# Mutations in a minibinder against a Streptomyces resolvase N-terminal domain

The target is the N-terminal domain of a resolvase from Streptomyces.

Target sequence: MSTARDTAVLYVCAERSPGNPGVAAERAEQEGKEFAEARNLGVVETIRDPYGEVDPQARMGWQKVRRMAVRREICTVIVRWPSAISPDHETRYTEIAALQENGVRVLFSWAPLAEGPVQ

Starting binder sequence: SKKKLEKEYKKAAKKAIKKAKKEGEKELIKALKKLAKAGVKDLEKYGEKVMELVNDGPYSAYLVDLAATAMEAVDNFLEAQ

A model of the two together, with the target as the first chain:
């Protein structure tokens, strides 16, 4: 009888802020790790892509996510928001459907901003 | 503006409700309707319920995208507060 945690990849592709270009990616990574801990998911890898390429299949990191899913190495992909996958609706659901076809769930690690970045 | 962002998340929620109705997903419909009618102070609570359903439910990729997109729009509105 296995007691191993379900496996996940944490995927980060976050828009860069002019004033603090790494903050969105750092927040997404931190929130995603907390989300995985809360759900007892074993994050086997954190994969970051640079922001800018709207086609996820052209991104090196997302290509690896897709390969891990096809190879059944993970059961879960954690992203903060659908926009981490693509700004385009049809592109997003196509990618989510491809993951679901391989038995991989997409989970969203959104955490409401209780205080925000002000003050 | 806050009015524009409010209009956007309500429009996105209505789109997700329409799709959820076509797929007969009663619990998601109920949660999305509460979200669309909620005042600002209740958005976080109702949004957490929507995301719980999206993350835990066996919904189609299309419905998952529409509901999560509505919640991203809610977050944009909340961050503008």
């Amino acid at each position: 009888m296995s007691t191993a945690r379900d496996t996940a990849v944490l995927y980060v592709c976050a828009e860069r802020s002019p004033g603090n270009p790494g903050v969105a990616a750092e927040r997404a990574e931190q929130e995603g790790k907390e989300f995985a801990e809360a759900r007892n998911l074993g994050v086997v890898e954190t994969i970051r892509d640079p922001y800018g390429e709207v086609d996820p299949q052209a991104r090196m990191g997302w290509q690896k996510v897709r390969r891990m899913a096809v190879r059944r190495e993970i059961c879960t992909v954690i992203v903060r928001w659908p926009s981490a996958i693509s700004p385009d609706h049809e592109t997003r659901y196509t990618e989510i459907a491809a993951l679901q076809e391989n038995g991989v769930r997409v989970l969203f690690s959104w955490a409401p901003l209780a205080e925000g970045p002000v003050q | 503006s806050k009015k524009k962002l409010e209009k956007e998340y309500k429009k996105a929620a209505k789109k997700a409700i329409k799709k959820a109705k076509k797929e007969g997903e009663k619990e998601l419909i109920k949660a999305l309707k509460k979200l669309a009618k909620a005042g600002v102070k209740d958005l976080e609570k109702y949004g957490e319920k929507v995301m719980e359903l999206v993350n835990d439910g066996p919904y189609s990729a299309y419905l998952v995208d529409l509901a999560a997109t509505a919640m991203e729009a809610v977050d944009n509105f909340l961050e503008a507060q």

All structures here are predicted, and each outcome reflects a computed assessment of the interface rather than a measurement.

## Binder helices 3 and 4 along target F108, W81 and S83

The first mutant changes binder A to Y at position 68 and L to M at position 78. It ranks far worse than the starting design, which remains the reference, the design on which mutants are built and against which they are judged. In helix 4, binder A68 lies against target P82 and F108, while binder L78 has no consistent partner. The mutant cannot be placed reliably on the target. Tyrosine may be too large for the alanine's site, but neither mutation is tested alone.

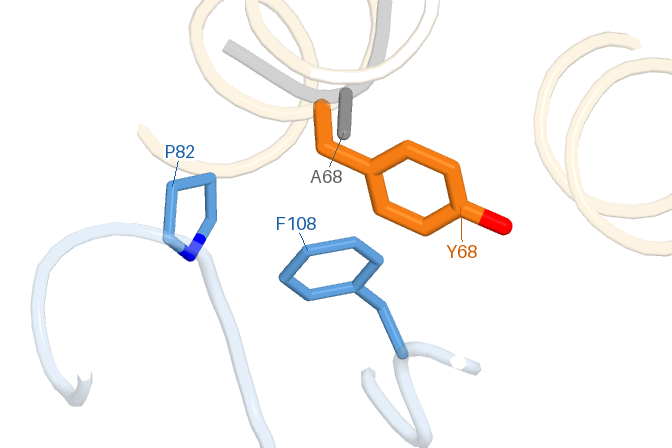
A to Y at position 68 is shown with the old side chain in gray, the new one in orange, and target P82 and F108 in blue. Only one of the repeated predictions is pictured each time, with dashes for its possible hydrogen bonds; the text follows the consensus of the predictions, so the two can differ.

Changing N to Y at position 55 and E to I at position 72 is predicted to be highly damaging. In the reference, binder N55 in helix 3 touches target L107 and hydrogen-bonds to the backbone of target F108. Binder E72 in helix 4 rests on target W81, P82 and S83, bonding to the serine's side chain and backbone. The mutant has no dependable binding geometry, possibly because these polar contacts help position the helices.

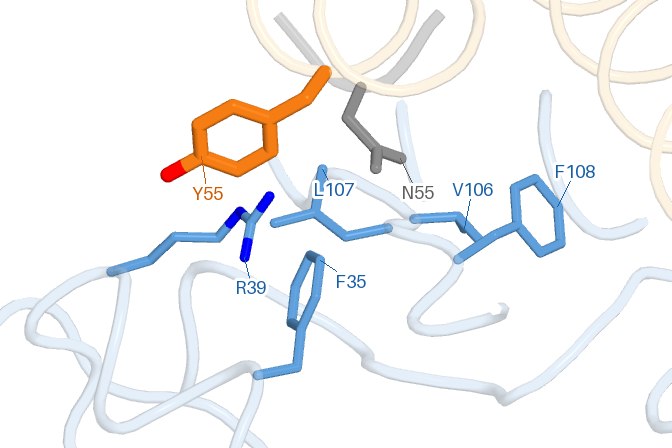
N to Y at position 55 appears with target F35, R39, L107 and F108.

With E to N at position 44 and D to R at position 75, the design ranks about the same, and the reference is kept. Binder N44 in helix 3 retains contact with target P112 and adds L113. Binder R75 still lies on target W81 and W110, but loses the hydrogen bond to W110 and brings positive charge near target R80. Gains and losses may offset each other.

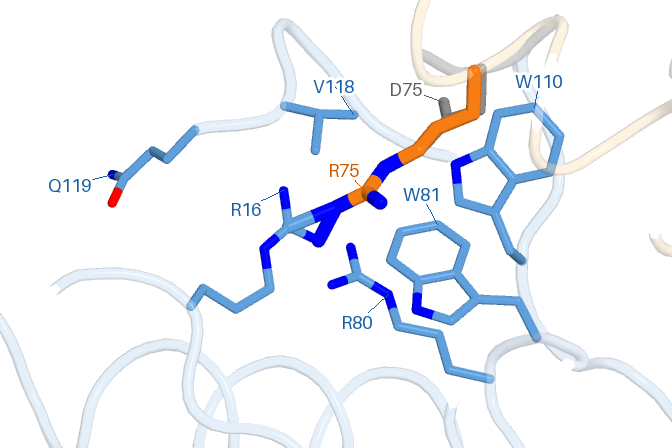
D to R at position 75 is drawn with target R80, W81 and W110.

A to F at position 61, combined with E to K at position 72, is predicted to be tolerated without benefit and is not adopted. In helix 4, binder F61 keeps target I96, exchanges A97 for R92 and Y93, and loses its backbone hydrogen bond to target Q100. Binder K72 touches target W81 and S83 without the glutamate's hydrogen bonds. The new aromatic contacts might compensate for these losses.

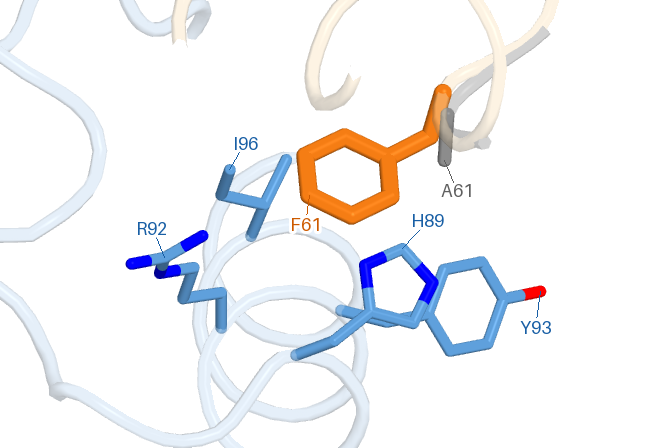
A to F at position 61 is shown with target H89, R92, Y93 and I96, with the old binder superimposed on the new pose.

The mutant carrying E to R at position 72 and E to S at position 79 ranks worse. Binder R72 reaches only target W81, leaving S83 without its partner, and binder S79 gives up a salt bridge to target R27. Either loss could contribute.

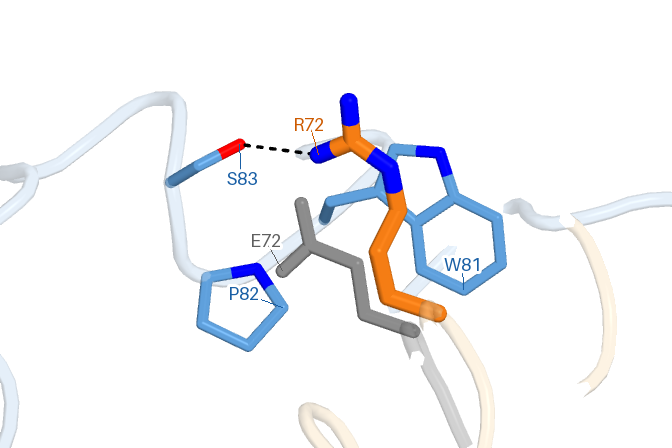
E to R at position 72 appears with target W81, P82 and S83.

Mutating V to S at position 54 and E to D at position 79 is computed to be strongly unfavorable. Binder D79 preserves the salt bridge to target R27, whereas binder S54 in helix 3 loses the valine's contact with target F108. The backbone bond from binder A61 to target Q100 also disappears. Reduced hydrophobic cover on F108 is a plausible cause, although it is not isolated.

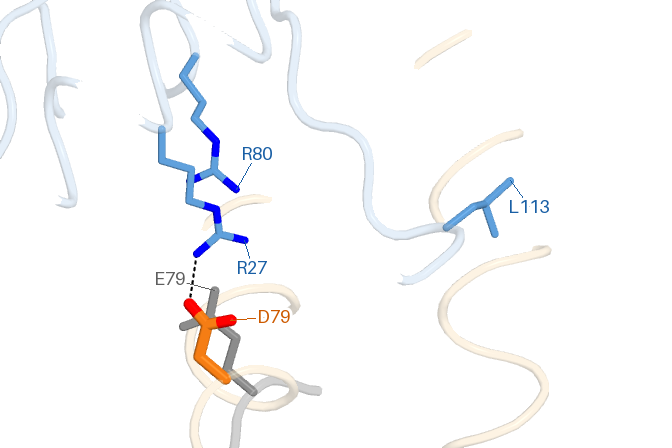
E to D at position 79 is drawn with target R27, R80 and L113.

## The face of binder helix 4, from target W110 to H89

The combination of T to S at position 69 and D to E at position 75 ranks better and becomes the reference. Binder S69 maintains the threonine's hydrogen bond to target R92. Binder E75 stays against target W81 and W110, though without the aspartate's bond to W110. The longer side chain may sit more comfortably along the tryptophans, but the contacts give no clear reason for the gain.

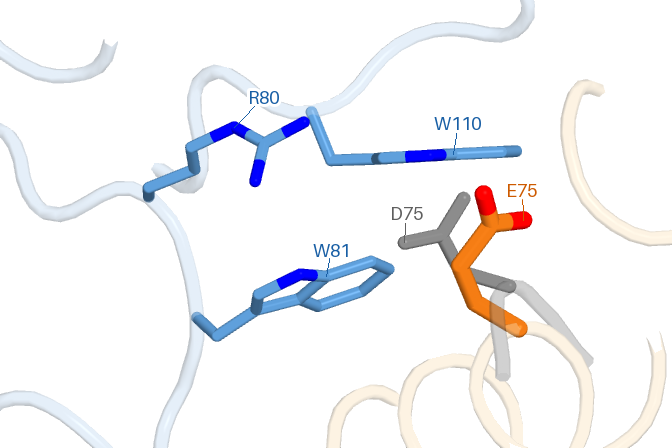
D to E at position 75 is shown with target R80, W81 and W110.

V to T at position 64, together with M to V at position 71, is predicted to be advantageous, and both mutations are carried forward. Binder T64, similar in shape to valine, still meets target F108. The shorter binder V71 keeps target W110 but, in this model, no longer reaches W81. With no new contact, the improvement remains unexplained.

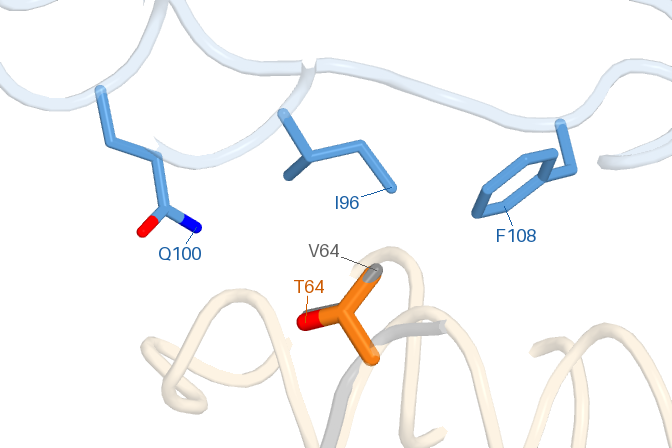
V to T at position 64 appears with target I96, Q100 and F108.

Changing D to E at position 56 and D to Y at position 65 is computed to be favorable, making this mutant the new reference. At the end of helix 3, binder E56 only grazes target R39 and R105, where the aspartate forms a salt bridge with R39. Binder Y65 gives up a salt bridge to target R92, but lies against H89, R92 and Y93 and still hydrogen-bonds to H89.

Meanwhile, binder E72 takes up a salt bridge with target R92, and binder N55 and T64 gain contacts with target F35 and I96, respectively. A broad ring with a polar tip plausibly suits the partly aromatic surface opposite position 65, though the gain belongs to the pair of mutations.

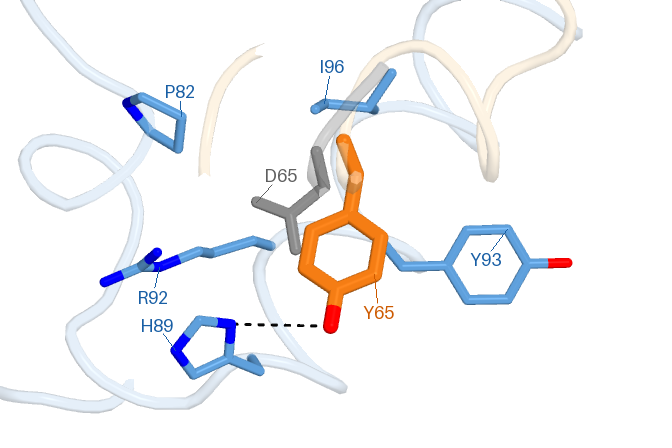
D to Y at position 65 is drawn with target H89, R92, Y93 and I96.

## The binder loop and its flanks, near target Q100 and R105

A mutant with N to Y at position 55 and A to M at position 61 ranks far worse than this reference. Binder Y55 touches target F35 and R39 but loses the asparagine's hydrogen bonds, including that to the target F108 backbone. Binder M61 keeps target I96 but leaves Y93 and A97 for Q100 and V106. The binder shifts, and its M51 and V54 come away from target F108. Both mutants containing Y55 fare badly, which suggests that the asparagine helps hold helix 3 in place.

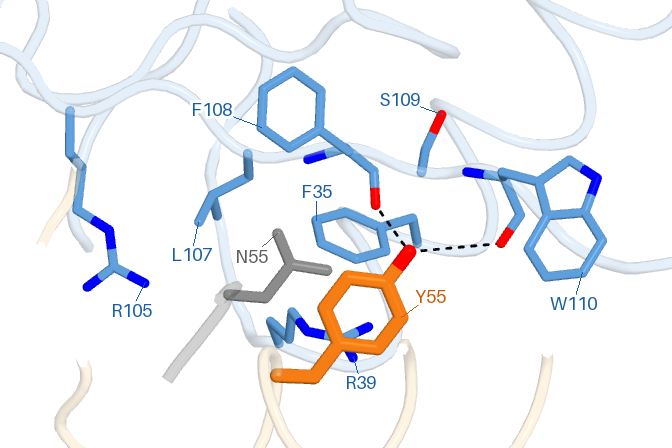
N to Y at position 55 is shown with target F35, R39, R105 and F108.

M to W at position 51, paired with A to Y at position 61, is predicted to be severely damaging. In the reference, binder M51 fits among target W81, F108 and W110, and binder A61 meets target Y93, I96 and A97. No trustworthy placement emerges for the mutant. Crowding by the rigid tryptophan is plausible, while bulk at position 61 is a less certain explanation because phenylalanine is tolerated there in an earlier pair.

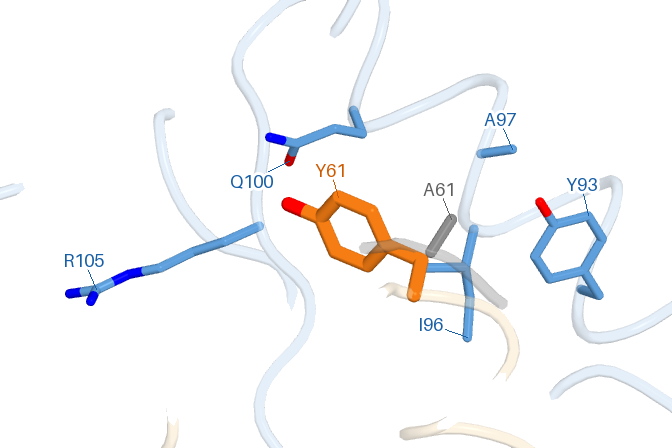
A to Y at position 61 appears with target Y93, I96, A97 and Q100.

Mutating K to R at position 41 and Y to H at position 62 is computed to be unfavorable. Binder position 41, in helix 3, has no persistent target contact with either side chain. Binder H62 touches target Y93, as the tyrosine does. The smaller ring may cover it less well, but the partners are unchanged and do not settle the cause.

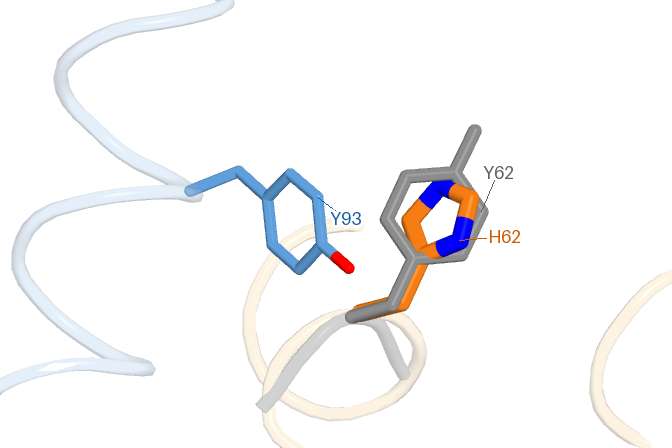
Y to H at position 62 is drawn with target Y93.

With K to T at position 41 and G to A at position 57, the design ranks far worse. Binder T41 stays out of the interface, and loop position 57 only brushes target R105 before and after. Farther away, binder T64 loses target I96 and binder S69 loses its hydrogen bond to target R92. Glycine may allow a turn that alanine strains, or threonine may unsettle helix 3.

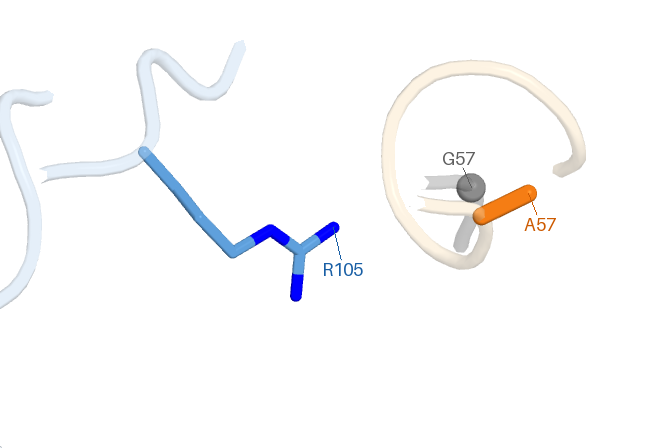
G to A at position 57 is shown with target R105.

## The target patch around W81, S83 and R92

Y to F at position 65, with E to K at position 72, is computed to be highly unfavorable. Binder F65 retains the ring contacts and adds target P82, but has no hydroxyl to bond with target H89. Binder K72 loses the bonds to target S83 and the salt bridge to R92, and sits near the positively charged target R80. Because K72 is tolerated earlier, the drop may reflect the missing hydroxyl, or a greater reliance on E72 once binder D65 is no longer there to pair with target R92.

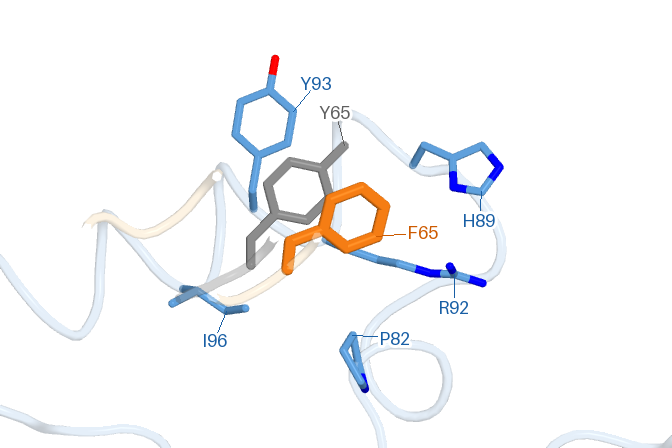
Y to F at position 65 appears with target P82, H89, R92 and Y93.

The mutant combining E to Y at position 56 and E to R at position 72 ranks far worse. Binder position 56 remains at the fringe of target R39 and R105. Binder R72 keeps only target W81 among the glutamate's partners and approaches the like charge of target R80, while binder S69 loses its bond to target R92. The larger contact changes point toward position 72, without proving it responsible.

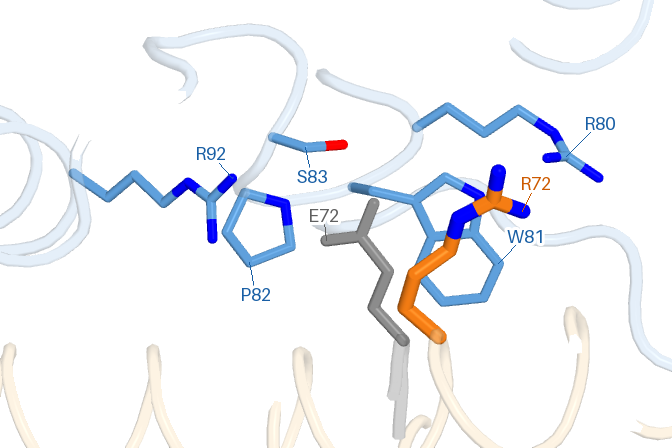
E to R at position 72 is drawn with target R80, W81, S83 and R92.

Changing P to Q at position 58 and E to V at position 72 is predicted to be very damaging. In the loop, binder Q58 makes fuller contact with target R105 than proline does. Binder V72 touches only target W81 and can neither bond to S83 nor pair with R92. Since valine is neutral, losing these polar contacts may be costly even without repulsion, although removing proline could also loosen the loop.

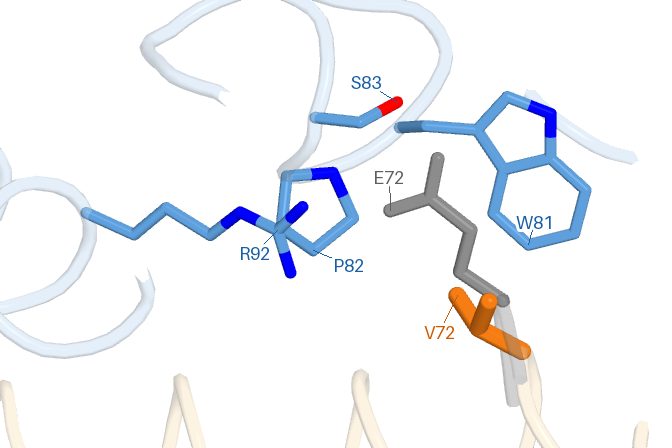
E to V at position 72 is shown with target W81, P82, S83 and R92.

## The whole interface

The best design ranks far better than the start, and its interface is predicted with confidence. It carries D to E at position 56, V to T at position 64, D to Y at position 65, T to S at position 69, M to V at position 71 and D to E at position 75.

Final binder sequence: SKKKLEKEYKKAAKKAIKKAKKEGEKELIKALKKLAKAGVKDLEKYGEKVMELVNEGPYSAYLTYLAASAVEAVENFLEAQ

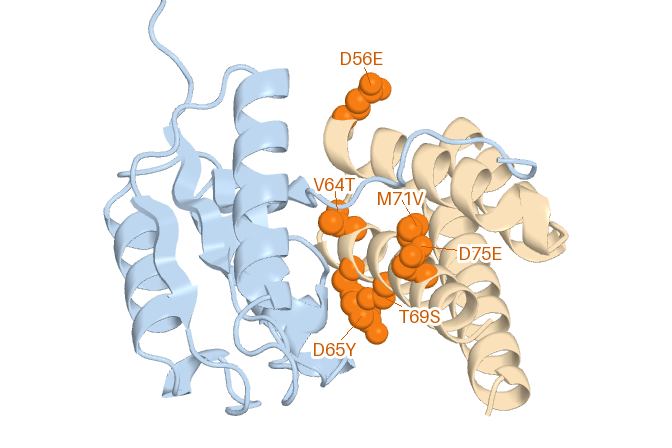
The final complex shows the target in pale blue and the binder in pale orange, with side chains that differ from the start as orange spheres.

The predictions favor a binder that covers target W81, F108 and W110 with small or medium nonpolar side chains, here M51, V54, A68 and V71, flanked by T64 and E75. Around the loop, they favor keeping binder N55 for its bond to the target backbone, G57 in the turn, A61 near target Q100 and Y62 on target Y93. Along helix 4, they favor tyrosine at position 65 against target H89, a small hydroxyl side chain at position 69 for target R92, and glutamate at position 72 to link target S83 and R92.

All mutations come in pairs, so these preferences for single positions are inferences. With that limit, the predictions argue against large aromatic residues at binder positions 51, 55 and 68, against serine at position 54, and against basic or nonpolar residues at position 72, especially once its glutamate pairs with target R92.